# Design review: a nanobody against a Streptomyces acyl carrier protein

The starting design was a 121-residue nanobody (VHH) modelled against a largely helical face of an acyl carrier protein from Streptomyces. All structures and effects on binding described here are computed estimates, and none was measured.

Target sequence: MEDVELVVRTVLADVLGNGVDAADIHRDRDMEDYGLDSLKGVSLLLGIEDALGVELRPELLETRPCTVRTVCEHLQSLPSRGT

Starting design: QVQLVESGGGLVQAGGSLRLSCAASGFTFSLGIMAWYRQAPGKEREWVAAIRNSDGRTRYADSVKGRFTISRDNAKNTVYLQMNSLKPEDTAVYYCNVLFRDSSGKLQNYWGQGTQVTVSA

The two are predicted to dock like this:
């Protein structure tokens, strides 16, 4: 909950592979510029859902640019569980 | 060593049904997020359905909703794709996929080798 951006960065780095460091991903850079494609995008969405216990809409990954910022903004807009 | 072995593909007439199986090993099955993807000739591989093995929560691509059902059997370490009302556009190689976190917390991603589904008019 506290560090949504860290979760997104970590899952993204794992999905991208090739030694990509989560800290080196620029918040506003299109994820496609790092090599994210449609298959890796699904892995990213599923990995974030699992890590945060949320449900994400696939349309999130169709936004251009799709960035760490836009994903985090979407996650922060989700309804919380009854608190 | 992670293994995913797909089976159950074949030739079927439009309107027919097939059930695909993905037998899994080499990871803690209940912690896996498993999925089916497909690749038609001349097209890119696309996601079809996913299941979180821990609680059975499922997701489907719009093109298969209401026709395909993903399920799992934790006792057999197997995920299934029940495909009903098949259409010629469902013709593809179907691939099983798993995402799981290893002991270091890194998200791992493994693929099976695929099983062919051919739907004739």
């Amino acid at each position: 909950m506290e560090d949504v951006e860290l979760v997104v960065r970590t899952v993204l780095a794992d999905v991208l592979g090739n030694g990509v460091d989560a800290a080196d991903i620029h918040r506003d850079r299109d994820m496609e510029d790092y090599g994210l494609d449609s298959l890796k995008g699904v892995s990213l969405l599923l990995g974030i859902e699992d890590a945060l216990g949320v449900e994400l809409r696939p349309e999130l990954l169709e936004t251009r640019p799709c960035t760490v910022r836009t994903v985090c903004e979407h996650l922060q807009s989700l309804p919380s569980r009854g608190t | 060593q992670v293994q995913l072995v797909e089976s159950g593909g074949g030739l079927v007439q439009a309107g027919g049904s097939l059930r695909l199986s993905c037998a899994a090993s080499g990871f803690t099955f209940s912690l896996g997020i498993m999925a089916w993807y497909r690749q038609a000739p001349g097209k890119e591989r696309e996601w079809v359905a996913a299941i979180r093995n821990s609680d059975g929560r499922t997701r489907y691509a719009d093109s298969v909703k209401g026709r395909f059902t993903i399920s799992r059997d934790n006792a057999k370490n197997t995920v299934y794709l029940q495909m009903n009302s098949l259409k010629p556009e469902d013709t593809a190689v179907y691939y099983c996929n798993v995402l799981f976190r290893d002991s270091s917390g890194k998200l791992q991603n493994y693929w099976g080798q695929g099983t062919q589904v051919t739907v004739s008019a």

Numbering runs sequentially along each chain and follows no antibody scheme.

The binder's framework residues Y37, R45 and W47 covered the target's L39 and V42. The binder's I33 (CDR1), A50 (CDR2) and L99 (CDR3) gathered around target L46, with I33 also reaching D50 and L99 reaching S43. In CDR2, R59 formed a salt bridge with target E49 and a hydrogen bond to the backbone of L56, while R57 lay near the like charge of target R81. In CDR3, L107 rested against target D14 and hydrogen-bonded to it through its own backbone.

## 1. Positions 106 and 107

The first mutant changed K to R at position 106 and L to P at position 107, which was predicted to hurt binding badly. It could not be placed reliably on the target. K106 had only grazed target D14. Proline lacks an amide hydrogen and restricts the backbone, so it may have disrupted the hydrogen bond from 107 to D14, though the two CDR3 replacements were not separated.

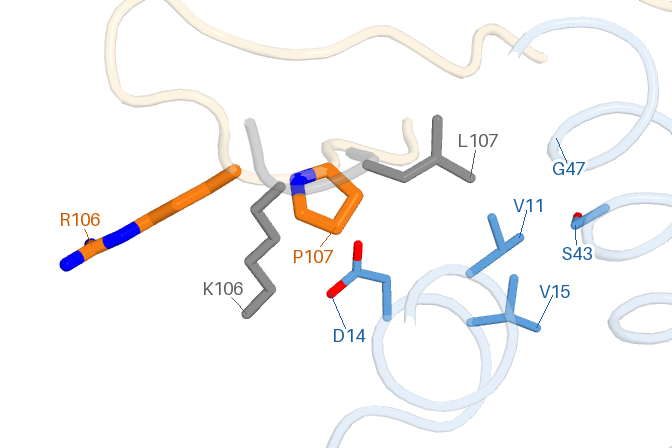
L to P at 107 and K to R at 106, overlaid on the earlier pose near target V11, D14 and V15, with old side chains gray, new ones orange and target residues blue. Only one of the repeated predictions is pictured each time, with dashes for its possible hydrogen bonds; the discussion ignores those that don't recur across predictions.

## 2. Position 107

After L to F at position 107, the binder showed a loss in predicted affinity relative to the starting design. Phenylalanine kept both interactions with target D14 and added contact with G47. The contacts do not explain the loss, but a rigid ring may fit here less comfortably than leucine.

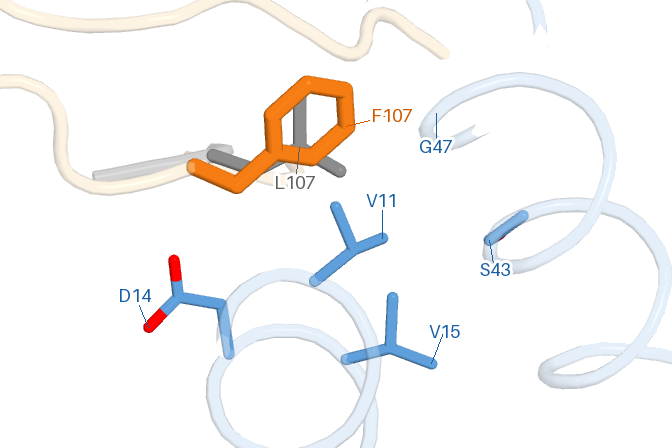
L to F at 107, with target D14 and G47.

## 3. Positions 59 and 101

Taken as a pair, R to K at position 59 and R to L at position 101 appeared to disfavor predicted binding strongly. No dependable pose emerged. R59 had held target E49 and L56, while R101 in CDR3 had only skirted V11, D14, G47 and A51. Removing a positive charge near acidic residues could have been costly, but this mutant alone could not assign the cause.

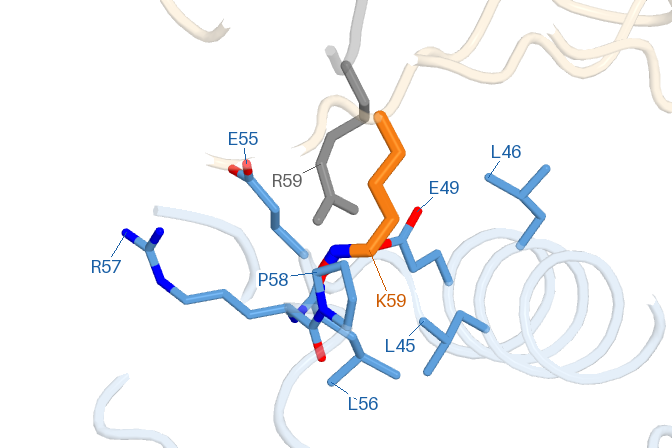
R to K at 59, with target E49, E55 and L56.

## 4. Position 107

The change of L to H at position 107 was predicted to hurt binding. Histidine retained the contacts with target D14 and added a second hydrogen bond to it. Elsewhere, the binder's R101 gained a salt bridge with target D50, while its L99 lost contact with S43. The new polar bonds presumably did not make up for losing leucine's fit.

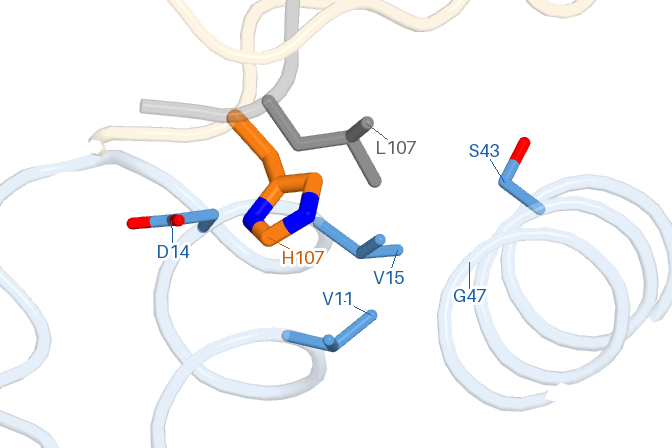
L to H at 107, with target D14 and S43.

## 5. Positions 52 and 105

After R to H at position 52 and G to N at position 105, the binder showed a gain in predicted affinity. In CDR2, R52 had hardly reached target E49 and D50, whereas H52 lay against both, touched L46 and hydrogen-bonded to E49. The binder's R57 also gained a hydrogen bond to the E49 backbone. In CDR3, position 105 stayed at the fringe of target D14.

The contacts pointed to the compact, polar histidine ring, although neither replacement was tested alone. Both were carried forward in the best design so far.

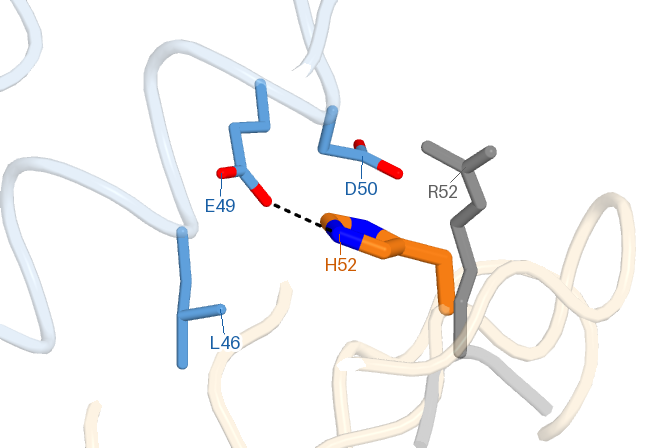
R to H at 52, with target L46, E49 and D50.

## 6. Positions 52 and 59

Taken together, H to W at position 52 and R to Y at position 59 appeared very unfavorable for modelled binding. The prediction did not settle on a pose. H52 had hydrogen-bonded to target E49, and R59 by now formed salt bridges with both E49 and E55. Added bulk, lost charge or both could have been responsible.

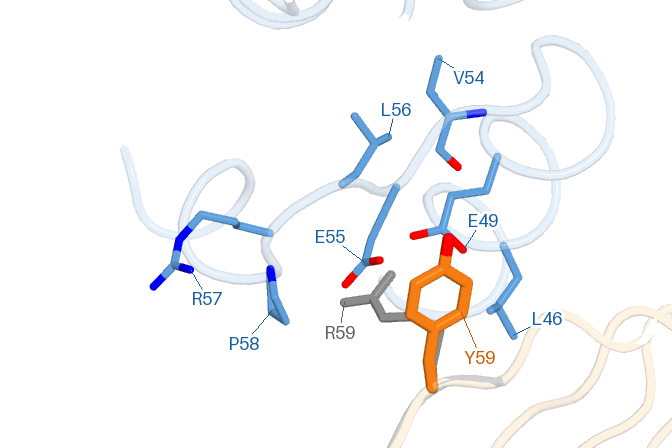
R to Y at 59, overlaid on the earlier pose near target E49, E55 and L56.

## 7. Positions 52 and 59

Changing H to Y at position 52 and R to V at position 59 was expected to hurt binding severely. Again the binder's placement was uncertain. Valine could supply neither the salt bridges nor the reach of R59, and tyrosine may have been too long for the space H52 occupied beside target E49. Their separate costs remained unknown.

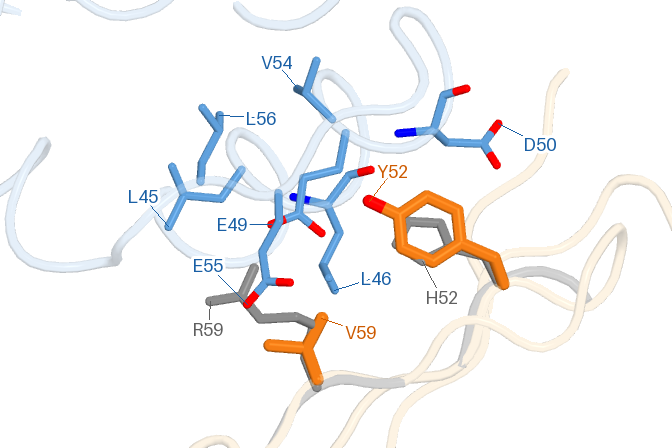
H to Y at 52 and R to V at 59, overlaid on the earlier pose near target E49, D50 and E55.

## 8. Position 105

After N to Q at position 105, predicted affinity was about level with the best design so far. Both amides only brushed target D14, which suggested a peripheral position. The binder's H52 lost its contact with target L46 at no evident cost. N105 was retained.

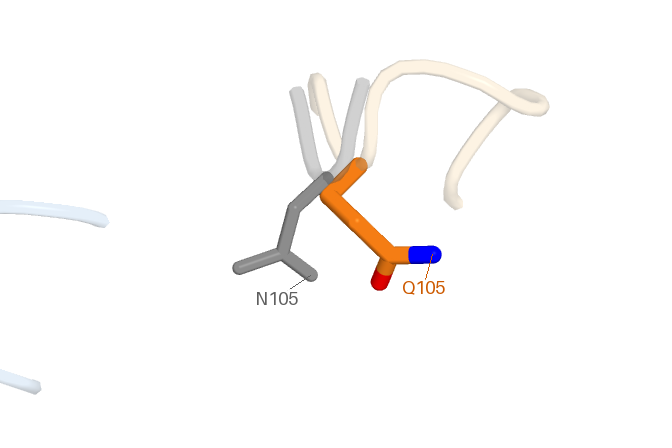
N to Q at 105, with no target residue close enough to be drawn.

## 9. Position 52

Taken on its own, H to S at position 52 appeared to disfavor predicted binding. Serine made no consistent contact where histidine had met target L46, E49 and D50, and the binder's R57 lost its hydrogen bond to the E49 backbone. Serine was probably too short to span the gap, supporting a direct role for H52.

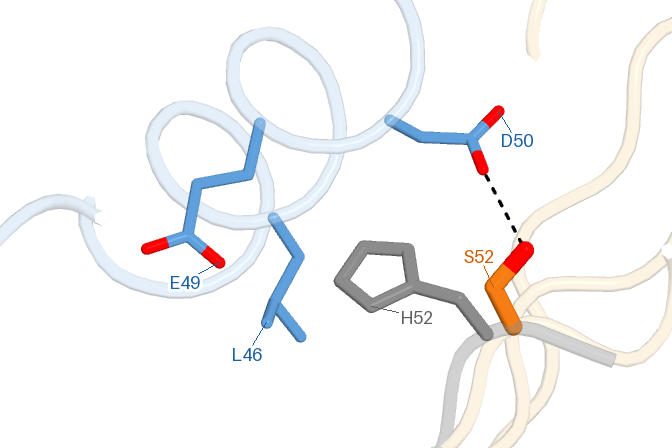
H to S at 52, with target L46, E49 and D50.

## 10. Positions 52 and 99

The change of H to R at position 52 with L to F at position 99 was predicted to hurt binding greatly. R52 formed a salt bridge with target D50 but gave up histidine's snug contact and hydrogen bond to E49. F99 lay against target L46 and G47, where leucine had touched S43. The binder's R57 traded the E49 backbone for a salt bridge with target E55. Two new salt bridges thus did not rescue the pair, and neither replacement could be singled out.

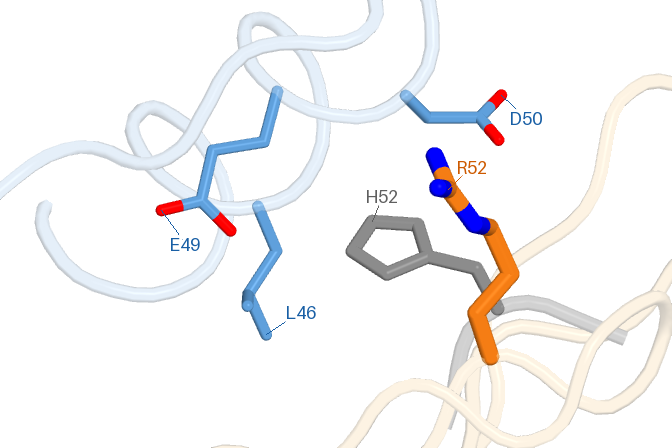
H to R at 52, with target L46, E49 and D50.

## 11. Position 59

After R to K at position 59, the binder showed a gain in predicted affinity over the best design so far. Lysine kept the salt bridge with target E49 and the hydrogen bond to the L56 backbone, left E55 and gained contact with L45. Its slimmer tip may have let the carbon chain settle against that leucine while preserving the charge pairing. K59 was carried forward.

This result cast suspicion on R to L at position 101 in mutant 3, although that mutant also lacked H52 and N105.

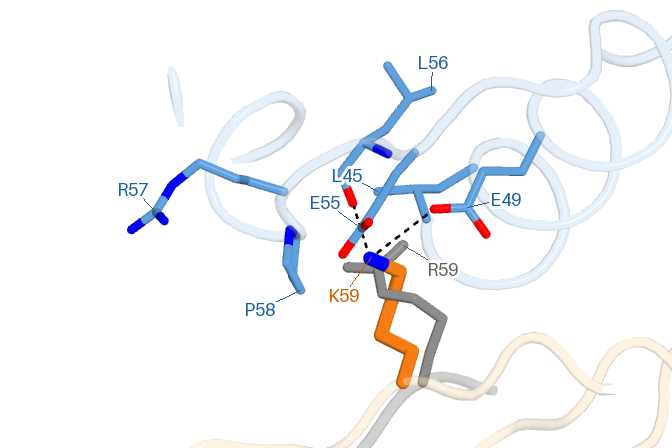
R to K at 59, with target L45, E49, E55 and L56.

## 12. Position 50

Taken on its own, A to I at position 50 appeared to weaken modelled binding. Both side chains touched target L46, but with isoleucine the binder's H52 lost contact with D50 and its K59 lost L45. The branched side chain may have displaced CDR2 from its seat. New bonds from the binder's R101 to target D50 and the G47 backbone did not compensate.

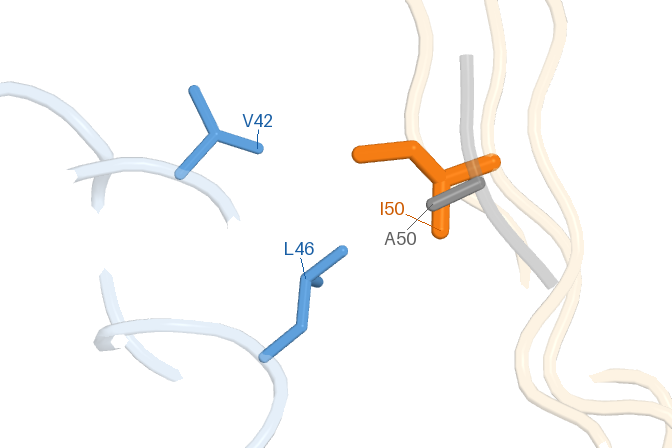
A to I at 50, with target V42 and L46.

## 13. Position 107

The change of L to F at position 107, now alongside H52, K59 and N105, was predicted to hurt binding. The ring kept the interactions with target D14 and also reached V11 and G47. As in mutant 2, broader contact came with a poorer outcome, which the contacts alone did not explain.

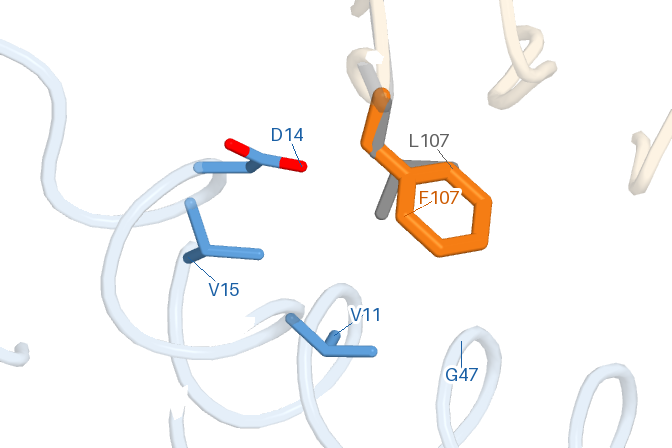
L to F at 107, with target V11, D14 and G47.

## 14. Position 107

After L to N at position 107, the binder showed a large loss in predicted affinity. Asparagine touched and hydrogen-bonded to target D14, but the bond from the binder's backbone was gone. Together with the phenylalanine and histidine results, this suggested that leucine's nonpolar, branched shape seated CDR3 best.

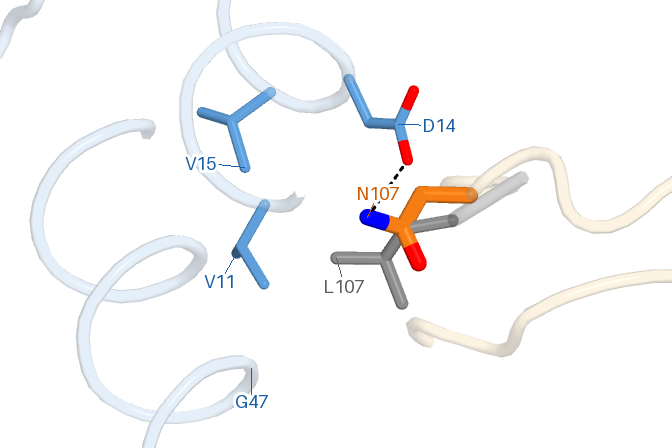
L to N at 107, with target V11, D14 and V15.

## 15. Positions 52 and 59

Taken jointly, H to Y at position 52 and K to Y at position 59 appeared to disfavor predicted binding sharply. No trustworthy complex was obtained. The mutant removed both H52, hydrogen-bonded to target E49, and K59, which had engaged L45, E49 and L56. As in mutants 6 and 7, the effect of a larger ring at 52 could not be separated from that of losing the charge at 59.

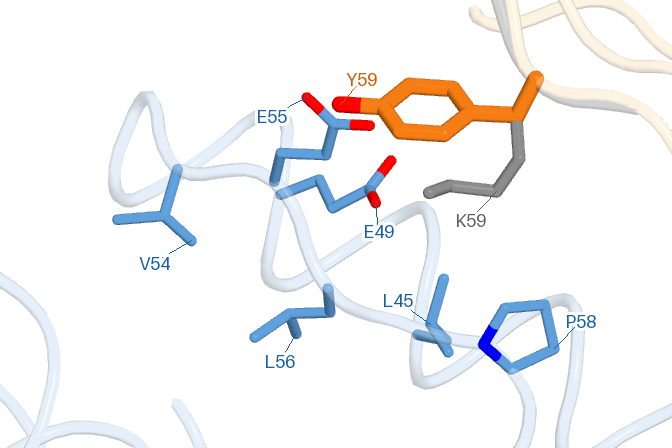
K to Y at 59, overlaid on the earlier pose near target L45, E49 and L56.

## 16. Position 105

The change of N to L at position 105 was roughly neutral for predicted binding. Leucine stayed at the margin of target D14, as asparagine had, and the binder's R101 gained a salt bridge with D50 without evident benefit. Position 105 seemed to tolerate polar and nonpolar side chains alike, and N105 stayed.

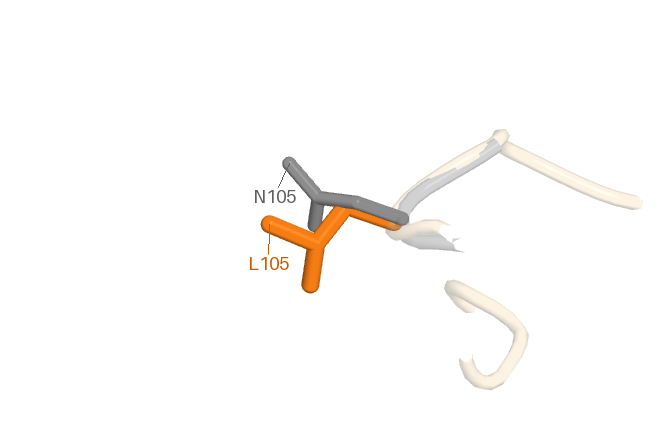
N to L at 105, with no target residue close enough to be drawn.

## 17. Positions 57 and 99

After R to Y at position 57 and L to Y at position 99, predicted affinity fell far below that of the best design so far. The pose was left unresolved. The binder's R57 had hydrogen-bonded to the backbones of target E49 and V54, and L99 had rested on S43 and L46. Tyrosine might have lost those bonds at 57, crowded the helix at 99, or both.

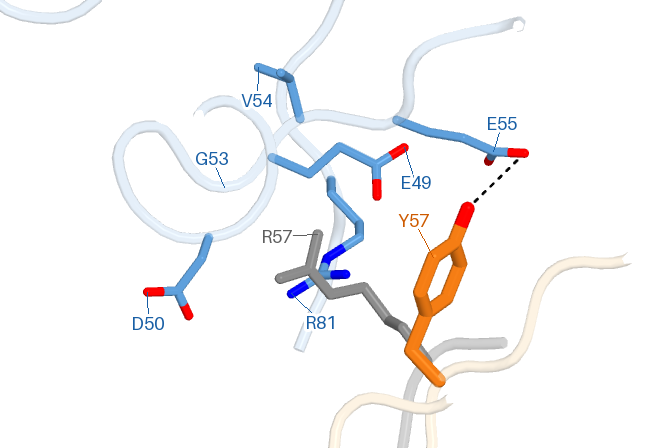
R to Y at 57, with target E49, V54 and R81.

## The best design overall

Mutant 11 was the best design, carrying R to H at position 52, R to K at position 59 and G to N at position 105. Its predicted binding was far better than that of the starting design, and its interface was modelled with moderate confidence.

Final design: QVQLVESGGGLVQAGGSLRLSCAASGFTFSLGIMAWYRQAPGKEREWVAAIHNSDGRTKYADSVKGRFTISRDNAKNTVYLQMNSLKPEDTAVYYCNVLFRDSSNKLQNYWGQGTQVTVSA

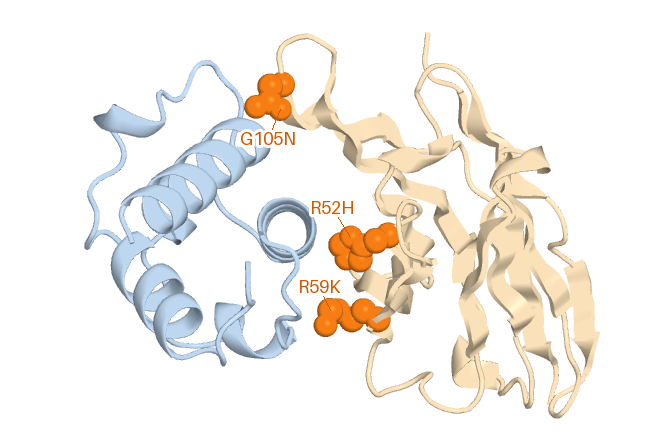
The whole final complex, with the target pale blue, the binder pale orange and the side chains that differ from the start shown as orange spheres.

## What the predictions favored for this target

The predictions favored a nonpolar center with well-fitted polar contacts beside it. The binder's I33, A50 and L99 surrounded target L46, while Y37, R45 and W47 covered L39, V42 and P58. Position 50 did better with alanine than isoleucine. Position 33 and the framework were never varied, so their preferences remained unknown, as did the cost of the binder's D62 lying near target E59.

Around target E49, the favored arrangement was histidine at 52 for close contact and a hydrogen bond, lysine at 59 for a salt bridge and contact with L45, and arginine at 57 for bonds to the target backbone. At target D14, leucine was preferred at 107, with its backbone hydrogen bond intact. R101, which formed a salt bridge with D14 in the final design, seemed worth keeping. Position 105 accepted N, Q or L about equally.

The predictions argued against rings or asparagine at 107, serine at 52 and extra bulk at 50. Aromatic replacements at 52, 57, 59 and 99, and proline at 107, also fared badly, though only ever in double mutants. Additional contacts or salt bridges did not by themselves signal better predicted binding.